The surface that the nanobody covers on its target, an HPt domain-containing protein from Eubacteriales, is mostly helical, with a short stretch of loop. It mixes leucine, isoleucine and phenylalanine side chains with polar and charged ones. All structures and binding outcomes here are computed predictions, not experimental measurements.

The target sequence, which may be one domain of the protein, is: MITMEALNTFGAKTEEGLARCLGEESFYLTLVDSAITDEQIKVLIGQIKEGNLEAAFETSHALKGIYANLSLTPLYDTVYKLTEHLRAKEQMDYTPLTDTLLSNMQELMKLAGK

The starting nanobody (VHH) has 112 residues, numbered sequentially and not by an antibody scheme: EVQLVESGGGLVQAGGSLRLSCVASGITISSNIMAWYRQPPGNERDWVATILRGDPFYADSVKGRFTVSRDNAKNTLYLQMNSLEPEDTATYYCWDLDDQIWGQGTLVTVSS

Folding the sequences together gives this model.
Amino acid sequence: MITMEALNTFGAKTEEGLARCLGEESFYLTLVDSAITDEQIKVLIGQIKEGNLEAAFETSHALKGIYANLSLTPLYDTVYKLTEHLRAKEQMDYTPLTDTLLSNMQELMKLAGK
Amino acid sequence: EVQLVESGGGLVQAGGSLRLSCVASGITISSNIMAWYRQPPGNERDWVATILRGDPFYADSVKGRFTVSRDNAKNTLYLQMNSLEPEDTATYYCWDLDDQIWGQGTLVTVSS
Repeated sequence: MITMEALNTFGAKTEEGLARCLGEESFYLTLVDSAITDEQIKVLIGQIKEGNLEAAFETSHALKGIYANLSLTPLYDTVYKLTEHLRAKEQMDYTPLTDTLLSNMQELMKLAGK
Repeated sequence: EVQLVESGGGLVQAGGSLRLSCVASGITISSNIMAWYRQPPGNERDWVATILRGDPFYADSVKGRFTVSRDNAKNTLYLQMNSLEPEDTATYYCWDLDDQIWGQGTLVTVSS
């Protein structure tokens, strides 16, 4: 189970996330722990590699919503940029953004002992 | 315009079952983080259950007895409550974390 200390070290705005969970720390940490996975990030990367930017937009938009609600700021900042580029269906090299997103998630996974 | 409306509460004997419903209007809840909270008489609201990306999560006090689910076609969140105990007596609230809105609550009374 991820700790509040680890989330703060990662750069999450835990006060904000906890407030959205009505101060229920165990609830907040349960949701955050379930969101610490690179599975959907890998799906997103694959969709971009296939050129399926419509599906990639939907995947990134869902991730953005989760990261916003849990105040996982480093992940949110990156996925926000991805989502806006994908909304516009831009033909660009997404690798710098997807590498950053994956790297940040993998750092958080290590902090969570995953 | 945006509303969550709970129903299905009532009086039930210990060991009994109830199914609560939370119907959303003015928003679509199919991808939202949705939760059930309860407020026992004279106490604070406590988290009961949550659904995130189709995965259910439960407070320890209700694990194995309660099941949260969602019917996207009906825009409705459910809480199936089995093996009810007097300690489950509370007003049950539907909570939409994404939109930060509460329902009005539905009272569940479990008699011994």

In the starting model, the binder's Ile33 in CDR1 and Thr50, Leu52 and Phe57 in CDR2 lie across target Phe27, Thr30, Leu31, Ser34 and Ile66. In CDR3, Leu97, Asp98 and Gln100 hydrogen-bond to target Arg20, and Asp98 also to target Asn69. The binder's Tyr37, Trp95 and Trp102 gather around target Leu22 in the loop, while its Trp47 rests on target Phe27. Each design makes one swap in the best design so far and is compared with it.

The swap D98P, in CDR3, is disfavored by the calculation. The binder's Asp98 hydrogen-bonds to target Arg20 through its backbone and to target Asn69 through its side chain, and with proline no reliable binding pose emerges. Proline has no polar side chain or amide hydrogen and restricts the backbone, any of which could upset these bonds.

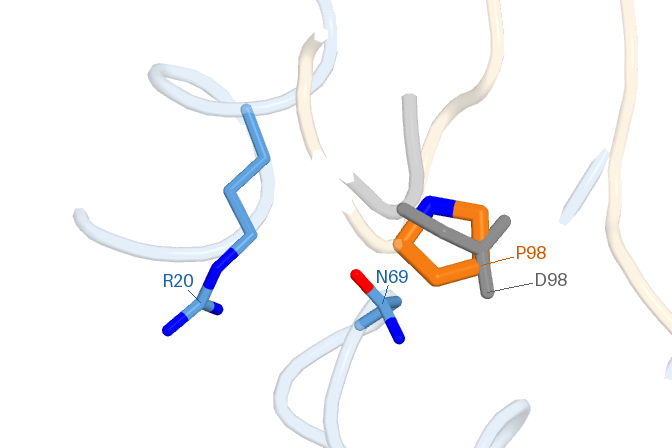
The D98P swap beside target Arg20 and Asn69, with the old side chain in gray, the new one in orange and target residues in blue. Throughout, dashed lines are the polar contacts of just the one model drawn; the text goes by what most predictions agree on, which may be fewer bonds.

L52T, in CDR2, is predicted to destabilize the complex. The binder's Leu52 lies against target Leu31 and Ile66, whereas the threonine design cannot be placed on the target with confidence. Threonine is shorter and partly polar, so it probably makes a poor bridge between these hydrophobic side chains.

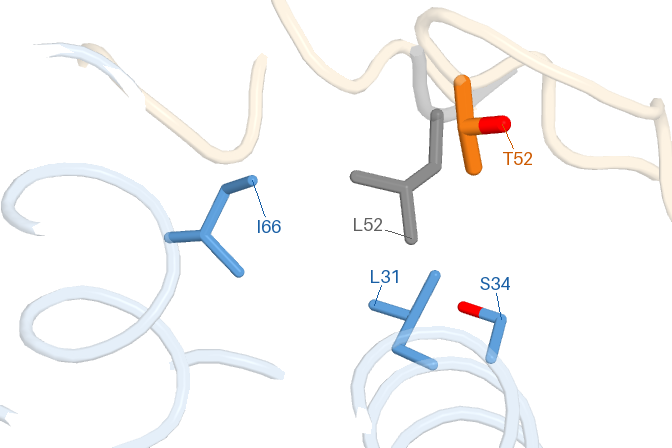
L52T with target Leu31, Ser34 and Ile66.

For Q100L, in CDR3, the result is a predicted loss. The side chain of the binder's Gln100 hydrogen-bonds to the backbone of target Arg20. Leucine cannot make that bond, which may be why its design has no well-defined pose. The starting sequence is still the best design so far.

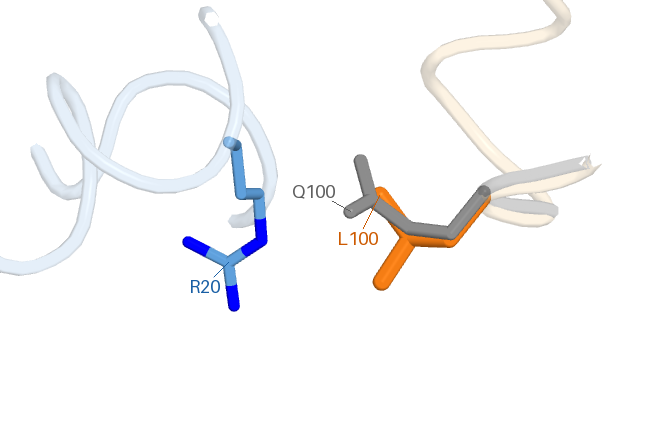
Q100L beside target Arg20.

F57L, in CDR2, is strongly favored by the calculation. The binder's Phe57 rests on target Thr30 and Ser34, while leucine keeps Ser34 and exchanges Thr30 for Leu31. The smaller aliphatic side chain plausibly fits this helix better than a flat ring does.

The surroundings shift too. The binder's Tyr37 gives up target Phe27 and its hydrogen bond to the backbone of target Cys21, bonding instead to target Glu24. The binder's Trp95 picks up target Phe27, and its Ile33 leaves target Leu31. Part of the predicted gain may come from this resettling. F57L is carried forward.

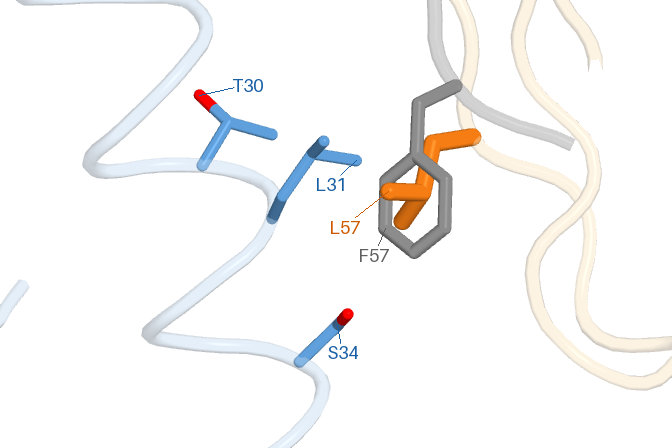
F57L with target Thr30, Leu31 and Ser34.

At the same position, L57H brings a predicted loss. Histidine hydrogen-bonds to target Ser34, but it trades target Leu31 for Thr30, the residue that phenylalanine touches. The binder's Ile33 and Tyr37 also revert to their starting contacts. Both rings thus go with the earlier arrangement, which suggests that an aliphatic contact with target Leu31 is worth more than the added hydrogen bond. Leu57 stays.

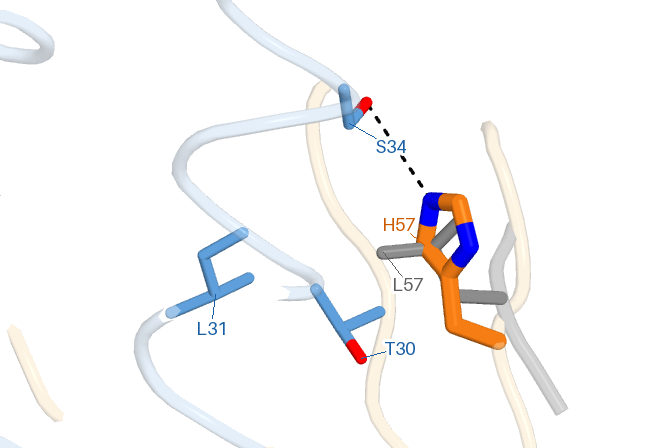
L57H with target Thr30, Leu31 and Ser34.

R53L, in CDR2, is predicted to stabilize the complex. Arginine and leucine at this binder position both lean on target Ile66, so the partner does not change. A likely explanation is that leucine offers a compact hydrophobic surface without bringing a long, charged side chain up to a nonpolar residue. The best design so far now carries F57L and R53L.

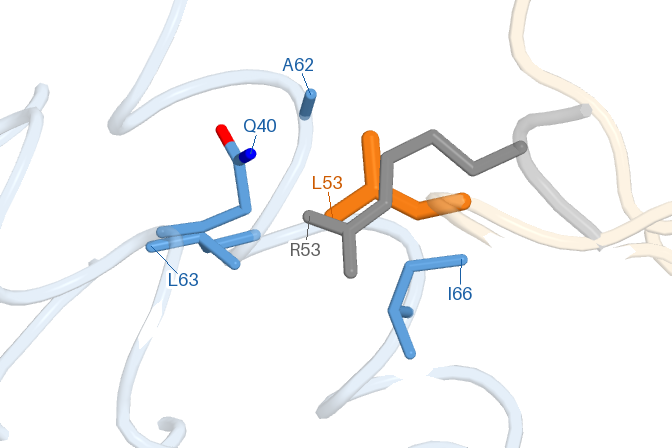
R53L with target Gln40, Ala62, Leu63 and Ile66.

The calculation disfavors D98S in CDR3. Serine keeps the backbone hydrogen bond to target Arg20 and the side-chain bond to target Asn69. New contacts even appear, between binder Ile33 and target Leu70, binder Trp95 and target Cys21, and binder Gln100 and target Arg20. The contacts therefore do not explain the predicted loss. The negative charge of aspartate may help near the target arginine, and both serine and proline lack it.

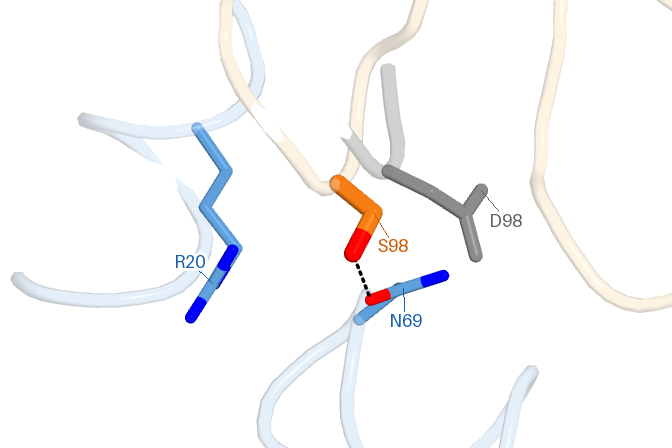
D98S with target Arg20 and Asn69.

With L53I, the calculation gives a predicted loss. Isoleucine still meets target Ile66 and also reaches target Gln40, but the neighboring binder residue, Leu52, loses its own contact with Ile66. Since leucine and isoleucine are alike in size and hydrophobicity, shape is the probable cause: a branch next to the backbone may keep the two CDR2 side chains from sharing target Ile66.

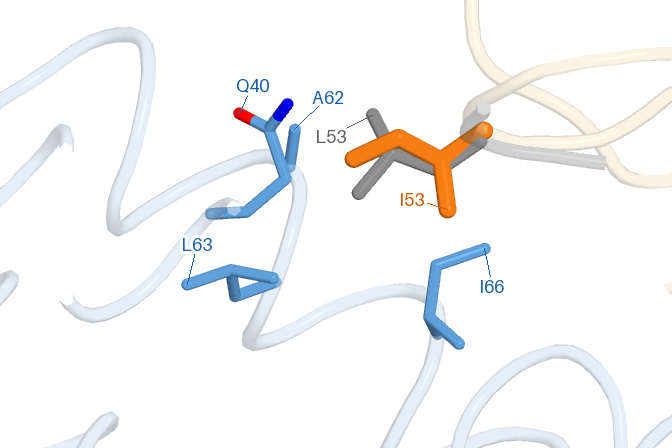
L53I with target Gln40, Ala62, Leu63 and Ile66.

N32H, in CDR1, yields a predicted gain. Neither asparagine nor histidine keeps a steady contact with the target, so the interface offers no direct explanation. An effect on the shape of the binder's loop, next to Ile33, is possible but unproven. N32H joins F57L and R53L in the best design so far.

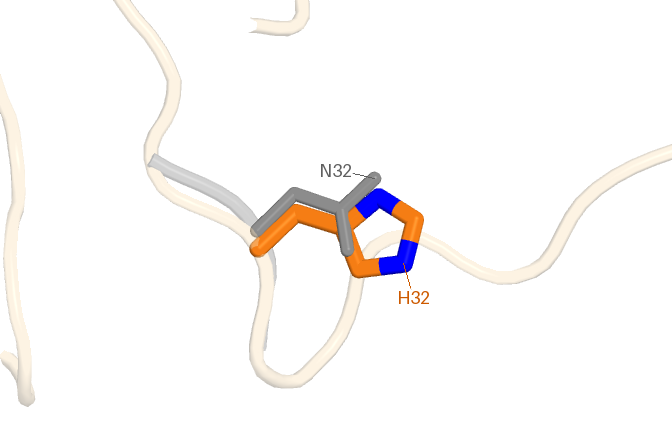
N32H, with no target residue near enough to be drawn.

Q100W, in CDR3, is predicted to destabilize the complex greatly. The binder's Gln100 bonds to the backbone of target Arg20, and with tryptophan the pose becomes uncertain. The indole can donate a hydrogen bond, but it is bulky and rigid and probably cannot do so from the same place. Taken with the leucine result, this suggests that the position suits a slim, flexible polar side chain.

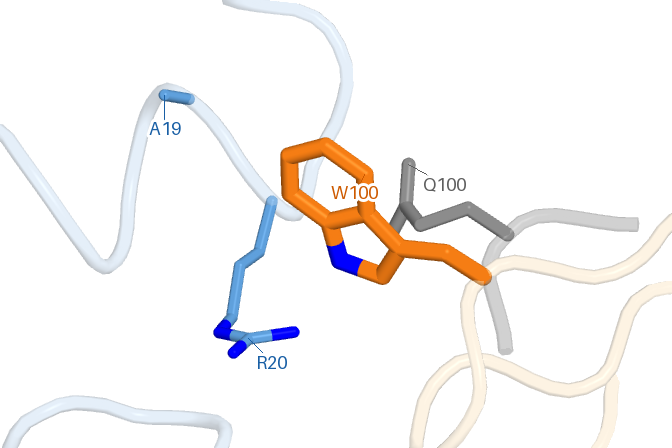
Q100W with target Ala19 and Arg20.

S30A, in CDR1, leaves the predicted stability essentially unchanged. The binder's residue 30 has no lasting contact with the target as either serine or alanine, so the hydroxyl appears to matter little. The swap is not kept.

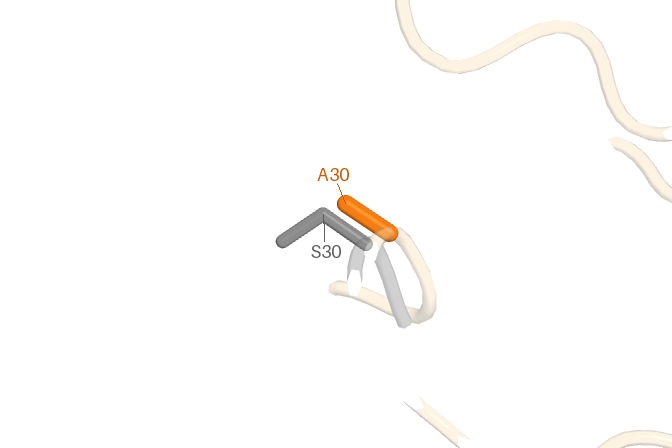
S30A, with no target residue near enough to be drawn.

L52D, in CDR2, produces a large predicted loss. Where the binder's leucine spans target Leu31 and Ile66, aspartate leaves the design without a dependable pose. Placing a carboxylate between these side chains would strip it of water and offer no polar partner in return, a likely cost on top of the lost hydrophobic packing.

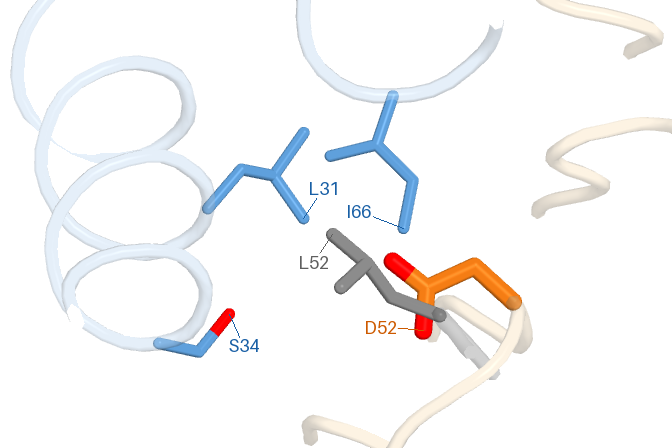
L52D with target Leu31, Ser34 and Ile66.

L53Y is strongly disfavored by the calculation. Tyrosine still touches target Ile66, but the binder's Thr50 loses target Leu31. The binder's Ile33 returns to target Leu31, and its Tyr37 to target Phe27 and the Cys21 backbone. The same starting contacts reappear with L57H, also a predicted loss. The large ring may push the binder back toward that less favorable seating.

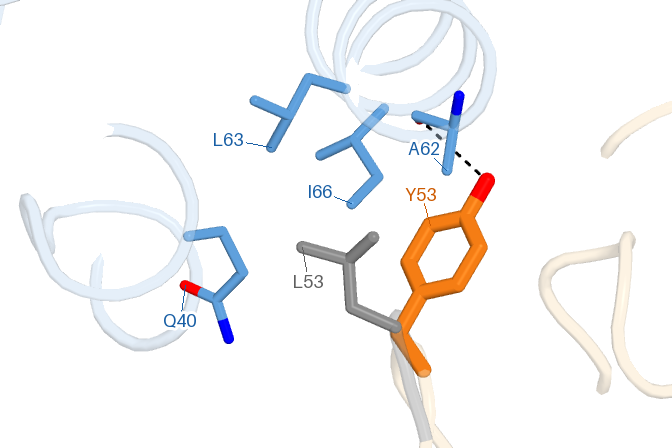
L53Y with target Gln40, Ala62, Leu63 and Ile66.

For L52V, the predicted loss is large. Valine keeps target Leu31 and picks up target Ser34 and Ala35, but it no longer reaches target Ile66. Added contacts from binder Ile33 to target Leu70 and from binder Asp98 to target Asn69 do not make up for it. Hydrophobic character alone is apparently not enough. Valine, threonine and aspartate all offer less nonpolar reach than leucine, which seems necessary to touch target Leu31 and Ile66 together.

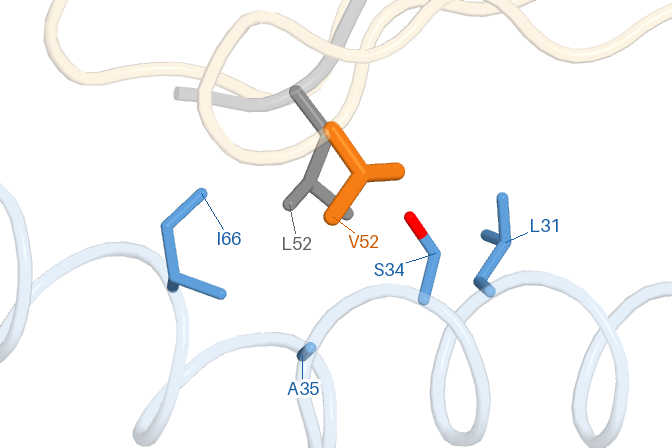
L52V with target Leu31, Ser34, Ala35 and Ile66.

I33P, in CDR1, is predicted to destabilize the complex severely. In the best design so far, the binder's Ile33 sits against target Ile66, and with proline no trustworthy pose is found. The proline ring folds back onto the backbone, so it probably falls short of the target and may also distort the end of CDR1.

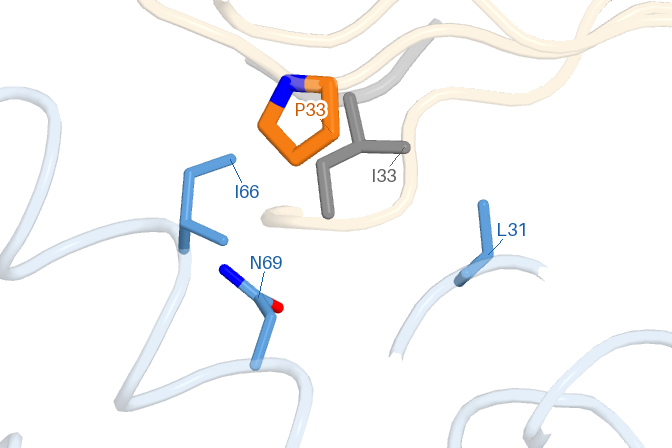
I33P with target Leu31, Ile66 and Asn69.

The calculation strongly disfavors I33S. Serine replaces the binder side chain that meets target Ile66 with a small polar one, and the pose is again unresolved. Because serine does not constrain the backbone as proline does, the loss of hydrophobic bulk is the simpler explanation for both results.

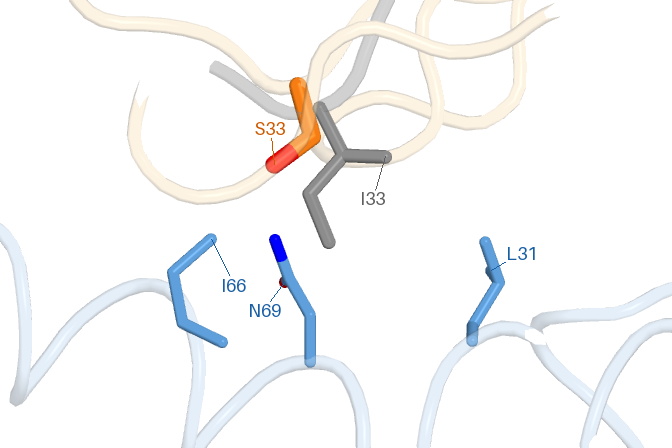
I33S with target Leu31, Ile66 and Asn69.

I33Q also gives a large predicted loss. Glutamine is long enough to stand in for isoleucine against target Ile66, yet the design settles into no clear pose. Length alone does not seem to serve, presumably because the side chain ends in a polar amide where the target presents hydrocarbon.

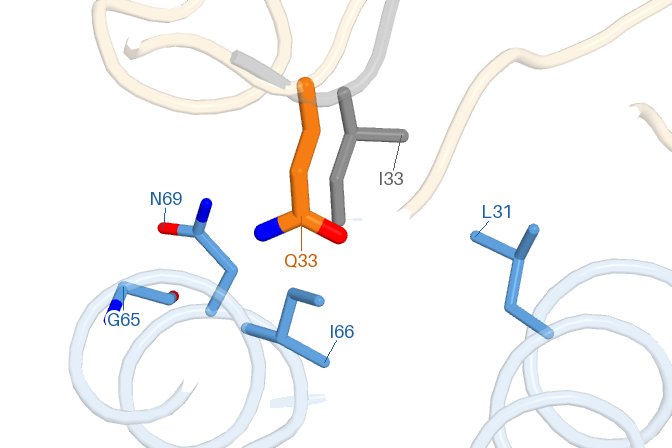
I33Q with target Leu31, Gly65, Ile66 and Asn69.

L53S is predicted to destabilize the complex. Serine only grazes target Ile66, and the binder's Leu52 loses that residue as well, just as it does with L53I. Serine is probably too small to cover this surface. Of the five residues seen at binder position 53, leucine appears to combine size, shape and nonpolar character best.

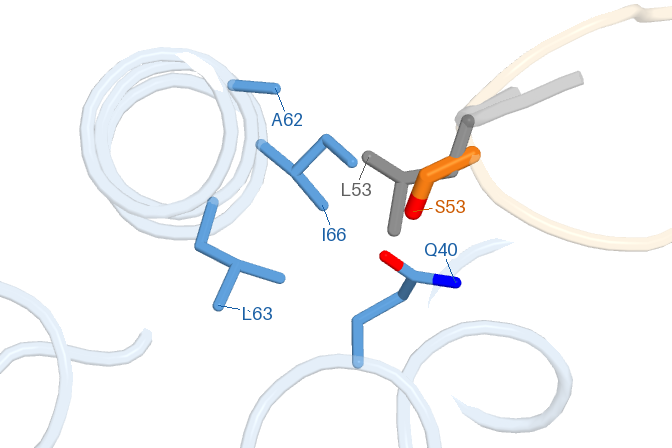
L53S with target Gln40, Ala62, Leu63 and Ile66.

With I33E, the calculation predicts a large loss. Glutamate puts a charge where the binder's isoleucine meets target Ile66, and the design cannot be positioned with any certainty. Since the uncharged proline, serine and glutamine are also strongly disfavored, the shared cause is more likely the missing hydrophobic side chain than the charge itself.

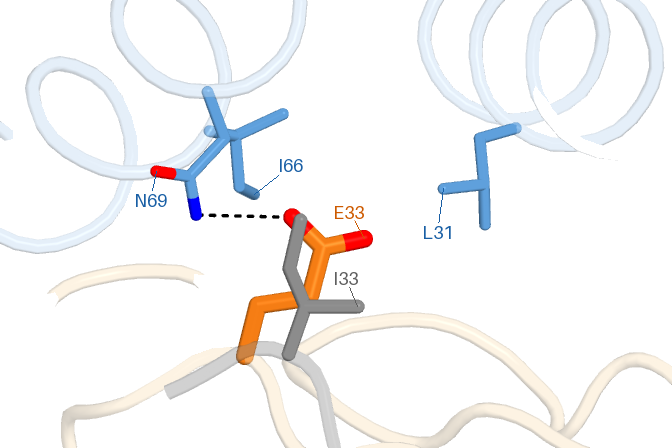
I33E with target Leu31, Ile66 and Asn69.

The best design overall carries N32H, R53L and F57L. The calculation strongly favors it over the start, and its interface is modelled with confidence.

Its sequence is: EVQLVESGGGLVQAGGSLRLSCVASGITISSHIMAWYRQPPGNERDWVATILLGDPLYADSVKGRFTVSRDNAKNTLYLQMNSLEPEDTATYYCWDLDDQIWGQGTLVTVSS

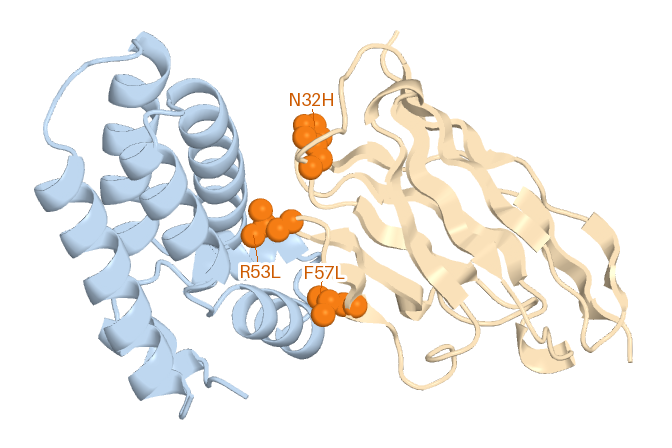
The whole final complex, with the target in pale blue, the binder in pale orange and the side chains that differ from the start as orange spheres.

On this target, the predictions favor aliphatic side chains over the helical patch formed by Leu31 and Ile66. The binder's Ile33 and Leu53 meet target Ile66, its Thr50 and Leu57 meet target Leu31, and its Leu52 spans the two. The fit appears specific, with isoleucine preferred at 33 and leucine at 52, 53 and 57 among the residues tried. Away from the contact surface, histidine is favored over asparagine at binder position 32, for no evident reason.

At target Arg20 and Asn69, the predictions favor keeping the polar contacts of CDR3: backbone hydrogen bonds from Leu97 and Asp98, an aspartate side chain at 98, and a glutamine at 100 to reach the target backbone. The binder's Tyr37, Trp47, Trp95 and Trp102 cover target Leu22 and Phe27 in the final model, but they are never swapped, so their preferences are untested.

The predictions argue against proline or polar side chains at binder position 33, shorter ones at 52, and rings at 53 or 57. They also disfavor arginine, isoleucine or serine at 53, proline or serine at 98, and leucine or tryptophan at 100. Extra contacts are no assurance of a predicted gain, and what the predictions favor most consistently is close hydrophobic packing on target Leu31 and Ile66 with the CDR3 hydrogen bonds intact.